Sequence variants of a minibinder against a bacterial DUF6883 domain-containing protein

Target, the DUF6883 domain-containing protein: MSLDYIFKPGADHGKNVVFESLGYTADDSATLSEIWQTQAAQKYANGDFTLGKADQYGQRINIEIALPGKGGASRQTSYLQSGWMIQPDGSLKLNTPFSGFTRSRP

Starting minibinder, 71 residues: SMVERILKSMSYEELKEFARKLMADDPKLAERRIKLIDKGGQSEEESKELLIMVILIAMSIKYGMEVLYID

Folding the sequences together gives this model.
């Protein structure tokens, strides 16, 4: 799993804005990947997810990721919806790292 | 919160100006945040949602306010 594309040089897209506002930079790509994987594994094991579309490739699920800020933003936490595919071996593959906010207030 | 309700009542252009004033000590950063949202390709409603989040985070950093909920 890689979140490198969010921070690639020259990339301008809306997903960067939340990560950058919380103090994350390209150097944090591995840290972000670990946060996503750790929370997804815990929440999947605990049934803390919602179902998405199911098809011949598998069952999609939505998992809320709690992303704490860094540095000056360390008192902030944003709650982001992420999309995953359950693989045939039971593992999770990240499809969409950020599809929207899961709470009415960030 | 009252802050969030006020921000949601504002137009996208009003929110951009509010963000610029809020981050006036670093205007290049303010413009970068706005540019990322404007070029992101999401709907107008989603763009407004992102900009409100940028503003709330910036206010929290500047004034120490907690603007997110942890249950």
């Amino acid at each position: 799993m890689s979140l490198d594309y969010i921070f690639k040089p020259g990339a301008d897209h809306g997903k960067n804005v939340v990560f950058e506002s919380l103090g994350y930079t390209a150097d944090d790509s591995a840290t972000l990947s670990e946060i996503w994987q750790t929370q997804a594994a815990q929440k999947y094991a605990n049934g803390d997810f919602t179902l998405g579309k199911a098809d011949q490739y598998g069952q999609r699920i939505n998992i809320e990721i709690a992303l704490p800020g860094k540095g000056g933003a360390s008192r902030q936490t944003s709650y982001l919806q992420s999309g995953w595919m359950i693989q045939p071996d039971g593992s999770l593959k990240l499809n969409t790292p950020f599809s929207g906010f899961t709470r009415s207030r960030p | 919160s009252m802050v969030e309700r006020i921000l949601k009542s504002m137009s996208y252009e009003e929110l951009k100006e509010f963000a610029r004033k809020l981050m006036a000590d670093d205007p290049k950063l303010a413009e970068r945040r706005i540019k990322l949202i404007d070029k992101g390709g999401q709907s107008e409603e989603e763009s407004k949602e992102l900009l409100i989040m940028v503003i709330l985070i910036a206010m929290s950093i500047k004034y120490g306010m907690e603007v997110l909920y942890i249950d």

The site combines a target helix, running from Gly14 to Leu22, with a loop around Gln76 and the tail from Phe101 to Pro106. Binder helix 3 meets the target's Val17 and Glu20, helix 4 spans all three regions, and helix 5 lies against the tail. All structures and outcomes here come from structure prediction, and none is measured. Each design is compared with the working design, the best one up to that point, and its mutations are carried forward only if it ranks higher.

1. Lys39Ala/Val54Asp is predicted to impair binding severely. Binder Val54 rests against target Val17, while Lys39 has no lasting contact, and the variant cannot be placed reliably on the target. Burying a carboxylate against a hydrophobic side chain is the likely cost, although the mutations are not tested separately.

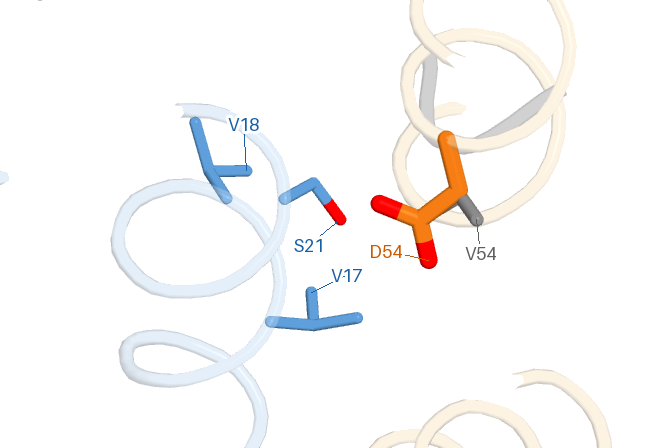
Val54Asp laid onto the earlier pose near target Val17, Val18 and Ser21, with the old side chain gray, the new one orange and target residues blue. The close-ups each come from a single predicted structure, whose polar contacts are dashed; the text counts only contacts that most of the models share.

2. Arg33His/Ile70Asn ranks far lower. The binder's Arg33 lies across target Val17 and Glu20, forms a salt bridge with Glu20, and hydrogen bonds to its backbone and to Ser21. Binder Ile70 has no steady partner, so suspicion for the lack of a credible complex falls on position 33.

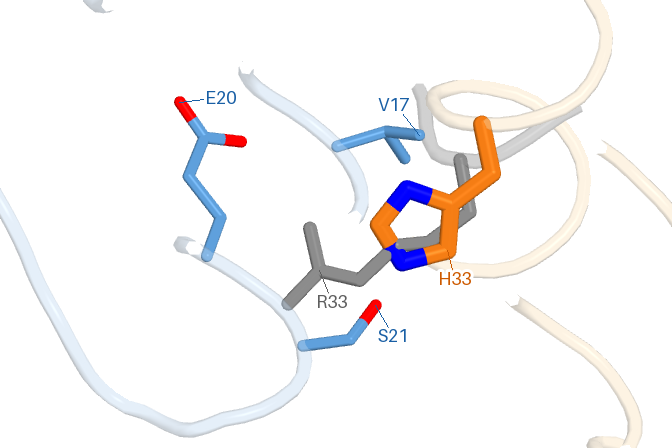
Arg33His beside target Val17, Glu20 and Ser21.

3. Arg33His alone is computed to be strongly unfavorable. Again no dependable binding mode emerges, so this mutation suffices without Ile70Asn. Histidine is shorter than arginine and mostly neutral, and probably cannot both pair with target Glu20 and reach Ser21.

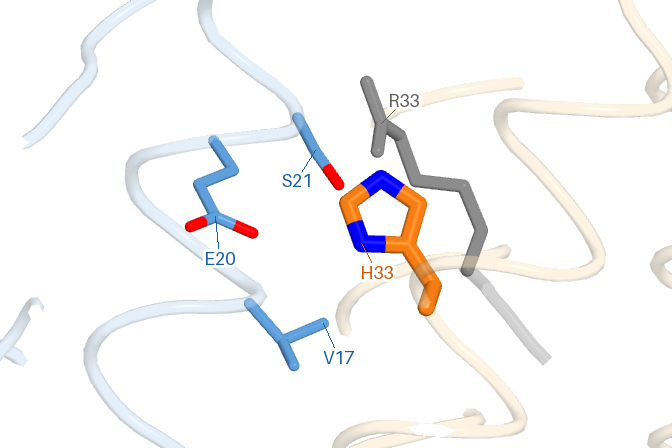
Arg33His with target Val17, Glu20 and Ser21.

4. Met65Pro is predicted to improve binding greatly and enters the working design. In binder helix 5, methionine only grazes target Gln76, whereas proline sits against Arg75. Binder Tyr69 also gains a hydrogen bond to the backbone of target Pro106. Proline's compact ring restricts the backbone, which may help set this short helix against the target.

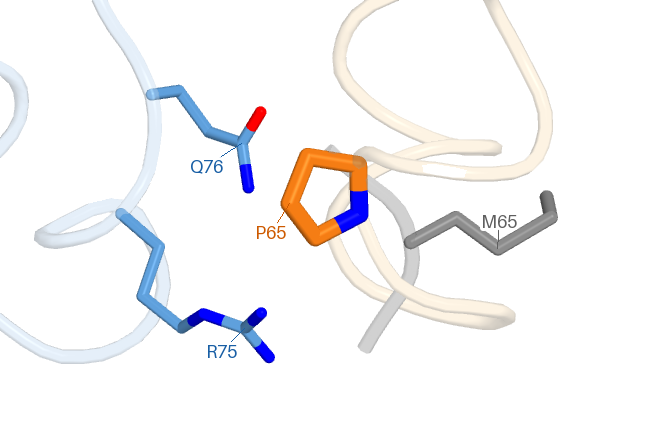
Met65Pro near target Arg75 and Gln76.

5. Ile57Trp/Tyr69Arg is expected to hurt badly. Binder Ile57 fits against target Ser21 and Leu22, and binder Tyr69 against target Arg105 and the Pro106 backbone. With both replaced, the binder's placement becomes uncertain. Tryptophan may be too bulky and arginine may repel Arg105, and either could account for the result.

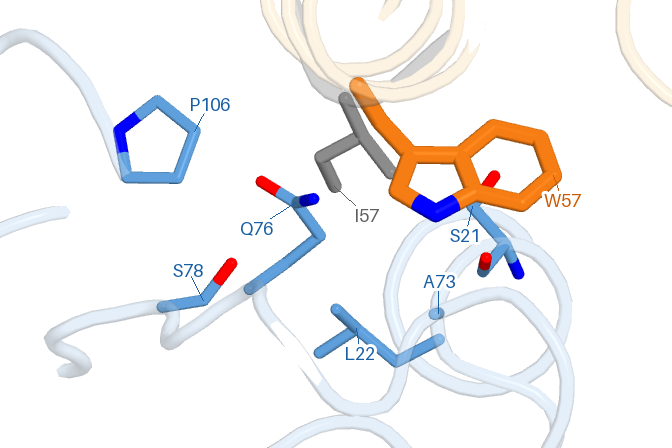
Ile57Trp laid onto the earlier pose, among target Ser21, Leu22, Gln76 and Pro106.

6. Gly41Trp/Leu56Gln ranks higher, and both mutations are kept. Where the binder's loop glycine had no steady contact, tryptophan leans on target Asp12 and makes a backbone hydrogen bond to it. Binder Gln56 gives up leucine's contact with target Arg105, retains Pro106 and hydrogen bonds to the Ser104 backbone. An amide plausibly suits this tail, whose backbone groups are available for pairing. Elsewhere, binder Met53 and Ile61 gain target Ser104 and Gly72 respectively, while binder Glu4 loses its packing and salt bridge with target Arg105. Neither mutation can be credited alone.

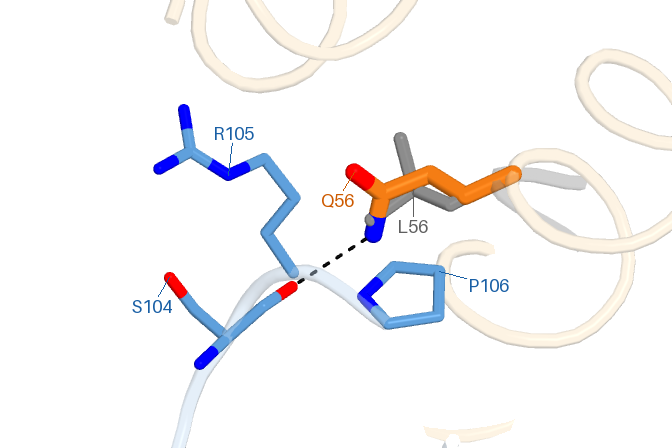
Leu56Gln beside target Ser104, Arg105 and Pro106.

7. Met53Ile is predicted to be very harmful. The binder's methionine spans target Phe101, Ser104 and Pro106, but isoleucine touches only Phe101. A new contact between binder Trp41 and target His13 does not compensate. Hydrophobicity alone seems insufficient here, since the shorter, branched side chain falls short of the end of the tail.

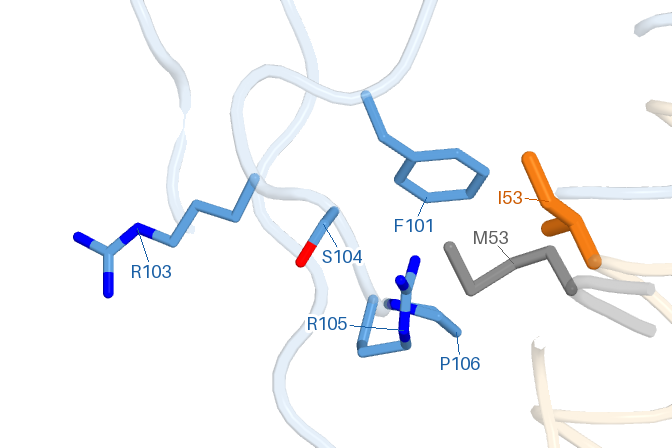
Met53Ile with target Phe101, Ser104 and Pro106.

8. Leu36Met/Gly40His ranks lower. Binder Met36 extends leucine's contact with target Val17 to Asn16 and Glu20, and binder His40 presses on target Asp12, Gly14 and Lys15, a stretch glycine hardly reached. However, binder Arg33 loses its hydrogen bond to target Ser21. The added bulk may disturb the fit of helix 3, so more contact need not mean a better interface.

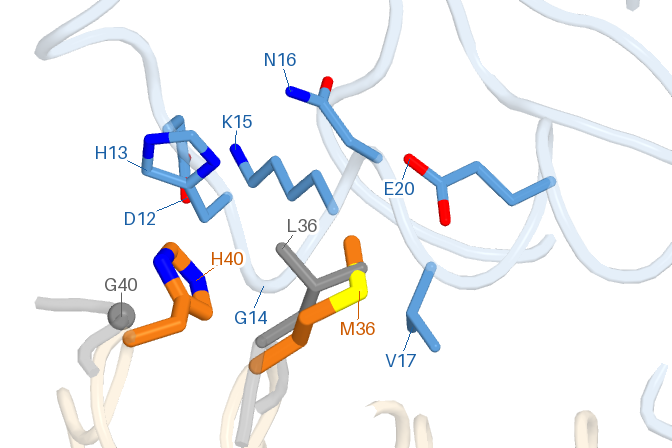
Leu36Met/Gly40His along target Asp12 to Val17 and Glu20.

9. Arg33Leu/Trp41Gly is computed to be unfavorable. Leucine preserves the binder's contact with target Val17 but cannot make arginine's hydrogen bonds to Ser21 and the Glu20 backbone. Glycine at binder position 41 lets go of target Asp12. The complex is still predicted to form, and either loss could explain the drop.

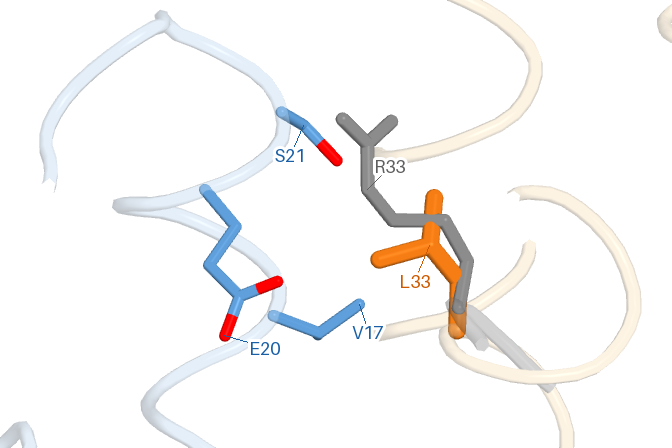
Arg33Leu facing target Val17, Glu20 and Ser21.

10. With Arg33Leu/Leu68Met, the design ranks far lower. Binder Leu68 normally nestles against target Arg105 and Pro106, with a backbone hydrogen bond to Arg105. Changing it while removing the polar group of binder Arg33 leaves no trustworthy complex. The milder result of design 9 suggests that Leu68Met adds damage, though the two designs also differ at position 41.

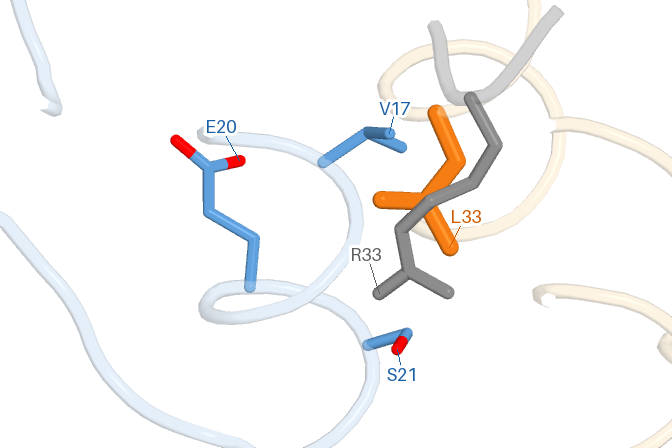
Arg33Leu next to target Val17, Glu20 and Ser21.

11. Trp41Arg/Ile57Lys is predicted to impair binding sharply. Binder Trp41 had contacted target Asp12, and binder Ile57 had covered target Ser21, Leu22 and Pro106. The variant finds no convincing position. A lysine charge in that largely nonpolar patch is the likelier cause, but its effect is not isolated.

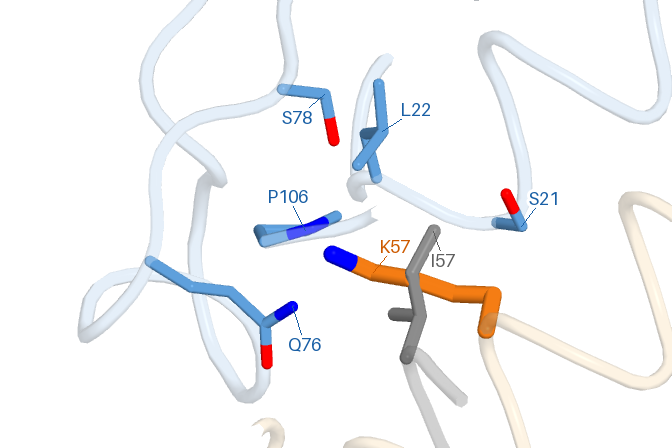
Ile57Lys among target Ser21, Leu22, Gln76, Ser78 and Pro106.

12. Gln42Tyr/Gly64Tyr is expected to hurt greatly. Both positions lie in binder loops, the first just brushing target Gly14 and Lys15 and the second target Arg75. These faint contacts do not explain why the predicted complex becomes unreliable. The rings may crowd the interface, or the turn before helix 5 may need glycine's flexibility.

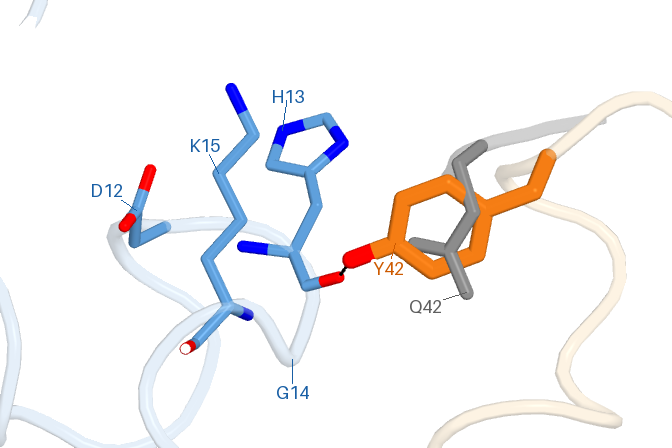
Gln42Tyr near target Asp12, His13, Gly14 and Lys15.

13. Arg33Asn/Val54His ranks far below the working design. Both original binder residues touch target Val17, and no well-defined complex survives their replacement. Asparagine is probably too short for arginine's hydrogen bonds, while histidine puts a larger, polar ring where valine fitted. This agrees with earlier results at both positions without dividing the blame.

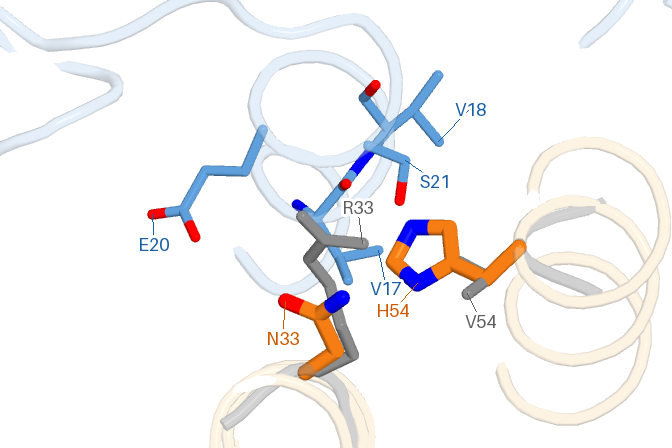
Arg33Asn/Val54His laid onto the earlier pose, with target Val17, Val18, Glu20 and Ser21.

14. Trp41Ser/Tyr69Phe is computed to be highly unfavorable. The binder shifts on the target: its Ser41 loses target Asp12 and merely skims His13, while its ring at position 69 moves from target Arg105 to Arg103 and Ser104. Binder Gln42 and Glu46 gain hydrogen bonds to target His13, but binder Leu50 leaves target Phe101, and binder Glu4 and Met53 leave target Ser104. The looser hold on the tail appears to outweigh the gains, and either mutation could drive the shift.

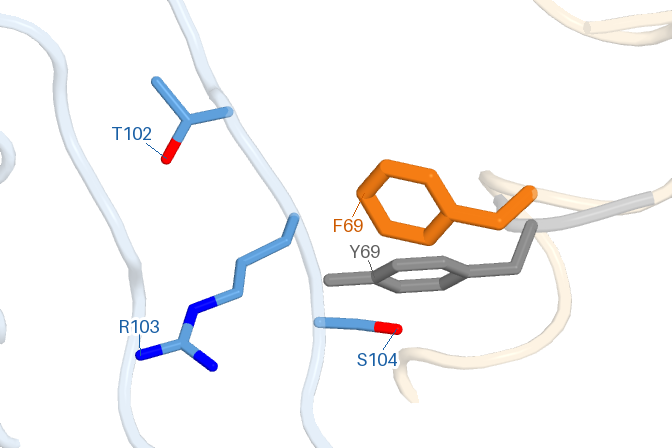
Tyr69Phe with the old binder laid onto the new pose, beside target Thr102, Arg103 and Ser104.

15. Leu36Phe/Pro65Glu is predicted to be seriously harmful. Binder Leu36 had rested on target Val17 and binder Pro65 on target Arg75, and the variant cannot be positioned with confidence. Phenylalanine may crowd the target helix, and glutamate lacks proline's rigidity. Offering Arg75 an opposite charge is not enough to rescue this pair.

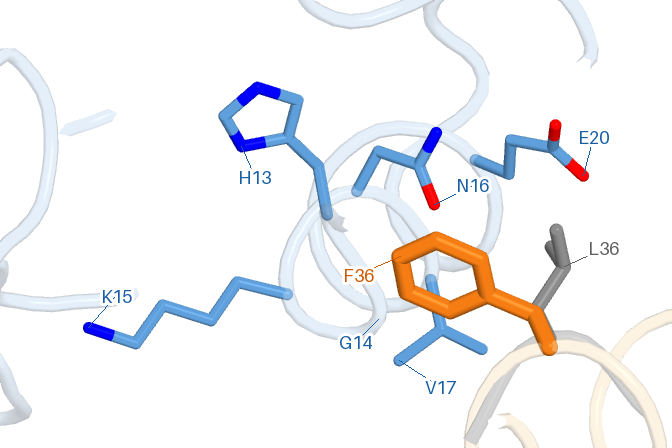
Leu36Phe laid onto the earlier pose, near target Gly14, Asn16, Val17 and Glu20.

16. Ile61Met/Pro65Ile ranks much lower. Binder Met61 still meets target Gly72 and Ala73, but binder Ile65 loses proline's contact with target Arg75. Binder Met53 also trades target Ser104 and Pro106 for Val18. This fits a role for proline in organizing that end of the interface, although Ile61Met may contribute.

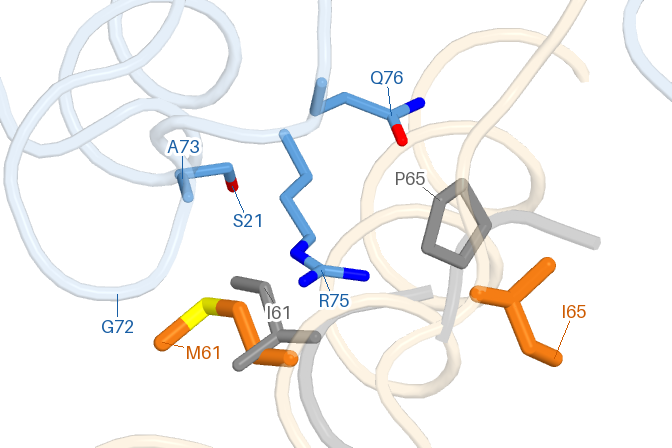
Ile61Met/Pro65Ile beside target Gly72, Ala73, Arg75 and Gln76.

17. Lys35Ser/Met53Gln is expected to help, and both mutations are carried forward. Binder Gln53 keeps methionine's packing against target Phe101 and Pro106 and adds hydrogen bonds to Ser78 and the Ser104 backbone. Binder Glu4 regains contact with target Arg105, and binder Lys8 hydrogen bonds to target Ser104. Glutamine seems to combine the reach that isoleucine lacked with a useful polar tip. Binder position 35 has no steady contact before or after, though an indirect contribution cannot be excluded.

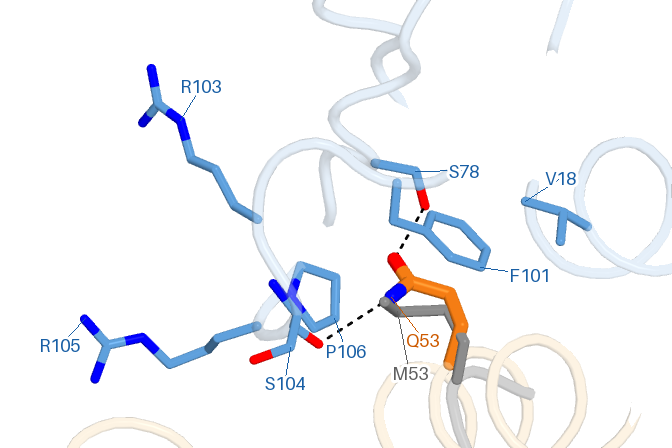
Met53Gln among target Ser78, Phe101, Ser104 and Pro106.

The best design overall is design 17, which carries Lys35Ser/Gly41Trp/Met53Gln/Leu56Gln/Met65Pro. It ranks far higher than the start, and its interface is predicted with confidence.

Final sequence: SMVERILKSMSYEELKEFARKLMADDPKLAERRISLIDKGWQSEEESKELLIQVIQIAMSIKYGPEVLYID

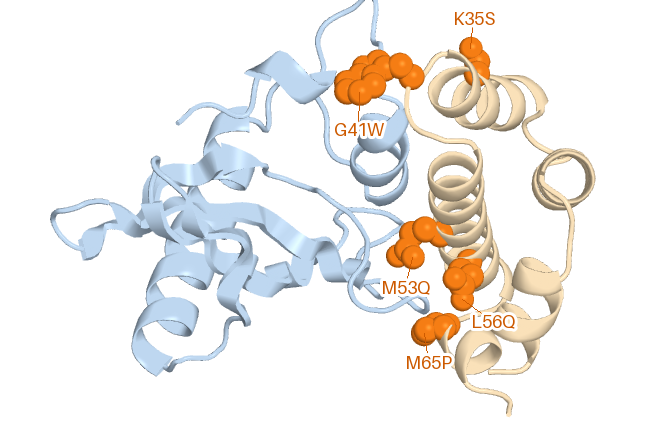
The final complex, with the target pale blue, the binder pale orange and side chains that differ from the start as orange spheres.

Against the target helix, the predictions favor aliphatic binder side chains of modest size: Leu36, Ile37, Leu50 and Val54 around target Val17, and Ile57 against target Ser21 and Leu22. They also favor arginine at binder position 33, which reaches target Glu20 and Ser21, while binder Arg32 adds a salt bridge to Glu20.

Along the target's tail, the preferred design has glutamines at binder positions 53 and 56, which pack against target Pro106 and hydrogen bond to the Ser104 backbone, though each arrived with a second mutation. Binder Leu68 and Tyr69 cover target Arg105. At the target loop, binder Pro65 against target Arg75 is the clearest single predicted gain, with binder Ser60 and Ile61 making contact nearby. Binder Trp41 is less certain, because it is never changed alone and its contact with target Asp12 is absent from the final interface.

The predictions argue most directly against histidine at binder position 33 and isoleucine at 53. On the weaker evidence of paired mutations, they also disfavor charged or bulky residues at 54 and 57, larger side chains at 36, rings at loop positions 40, 42 and 64, and replacing Pro65, Leu68 or Tyr69.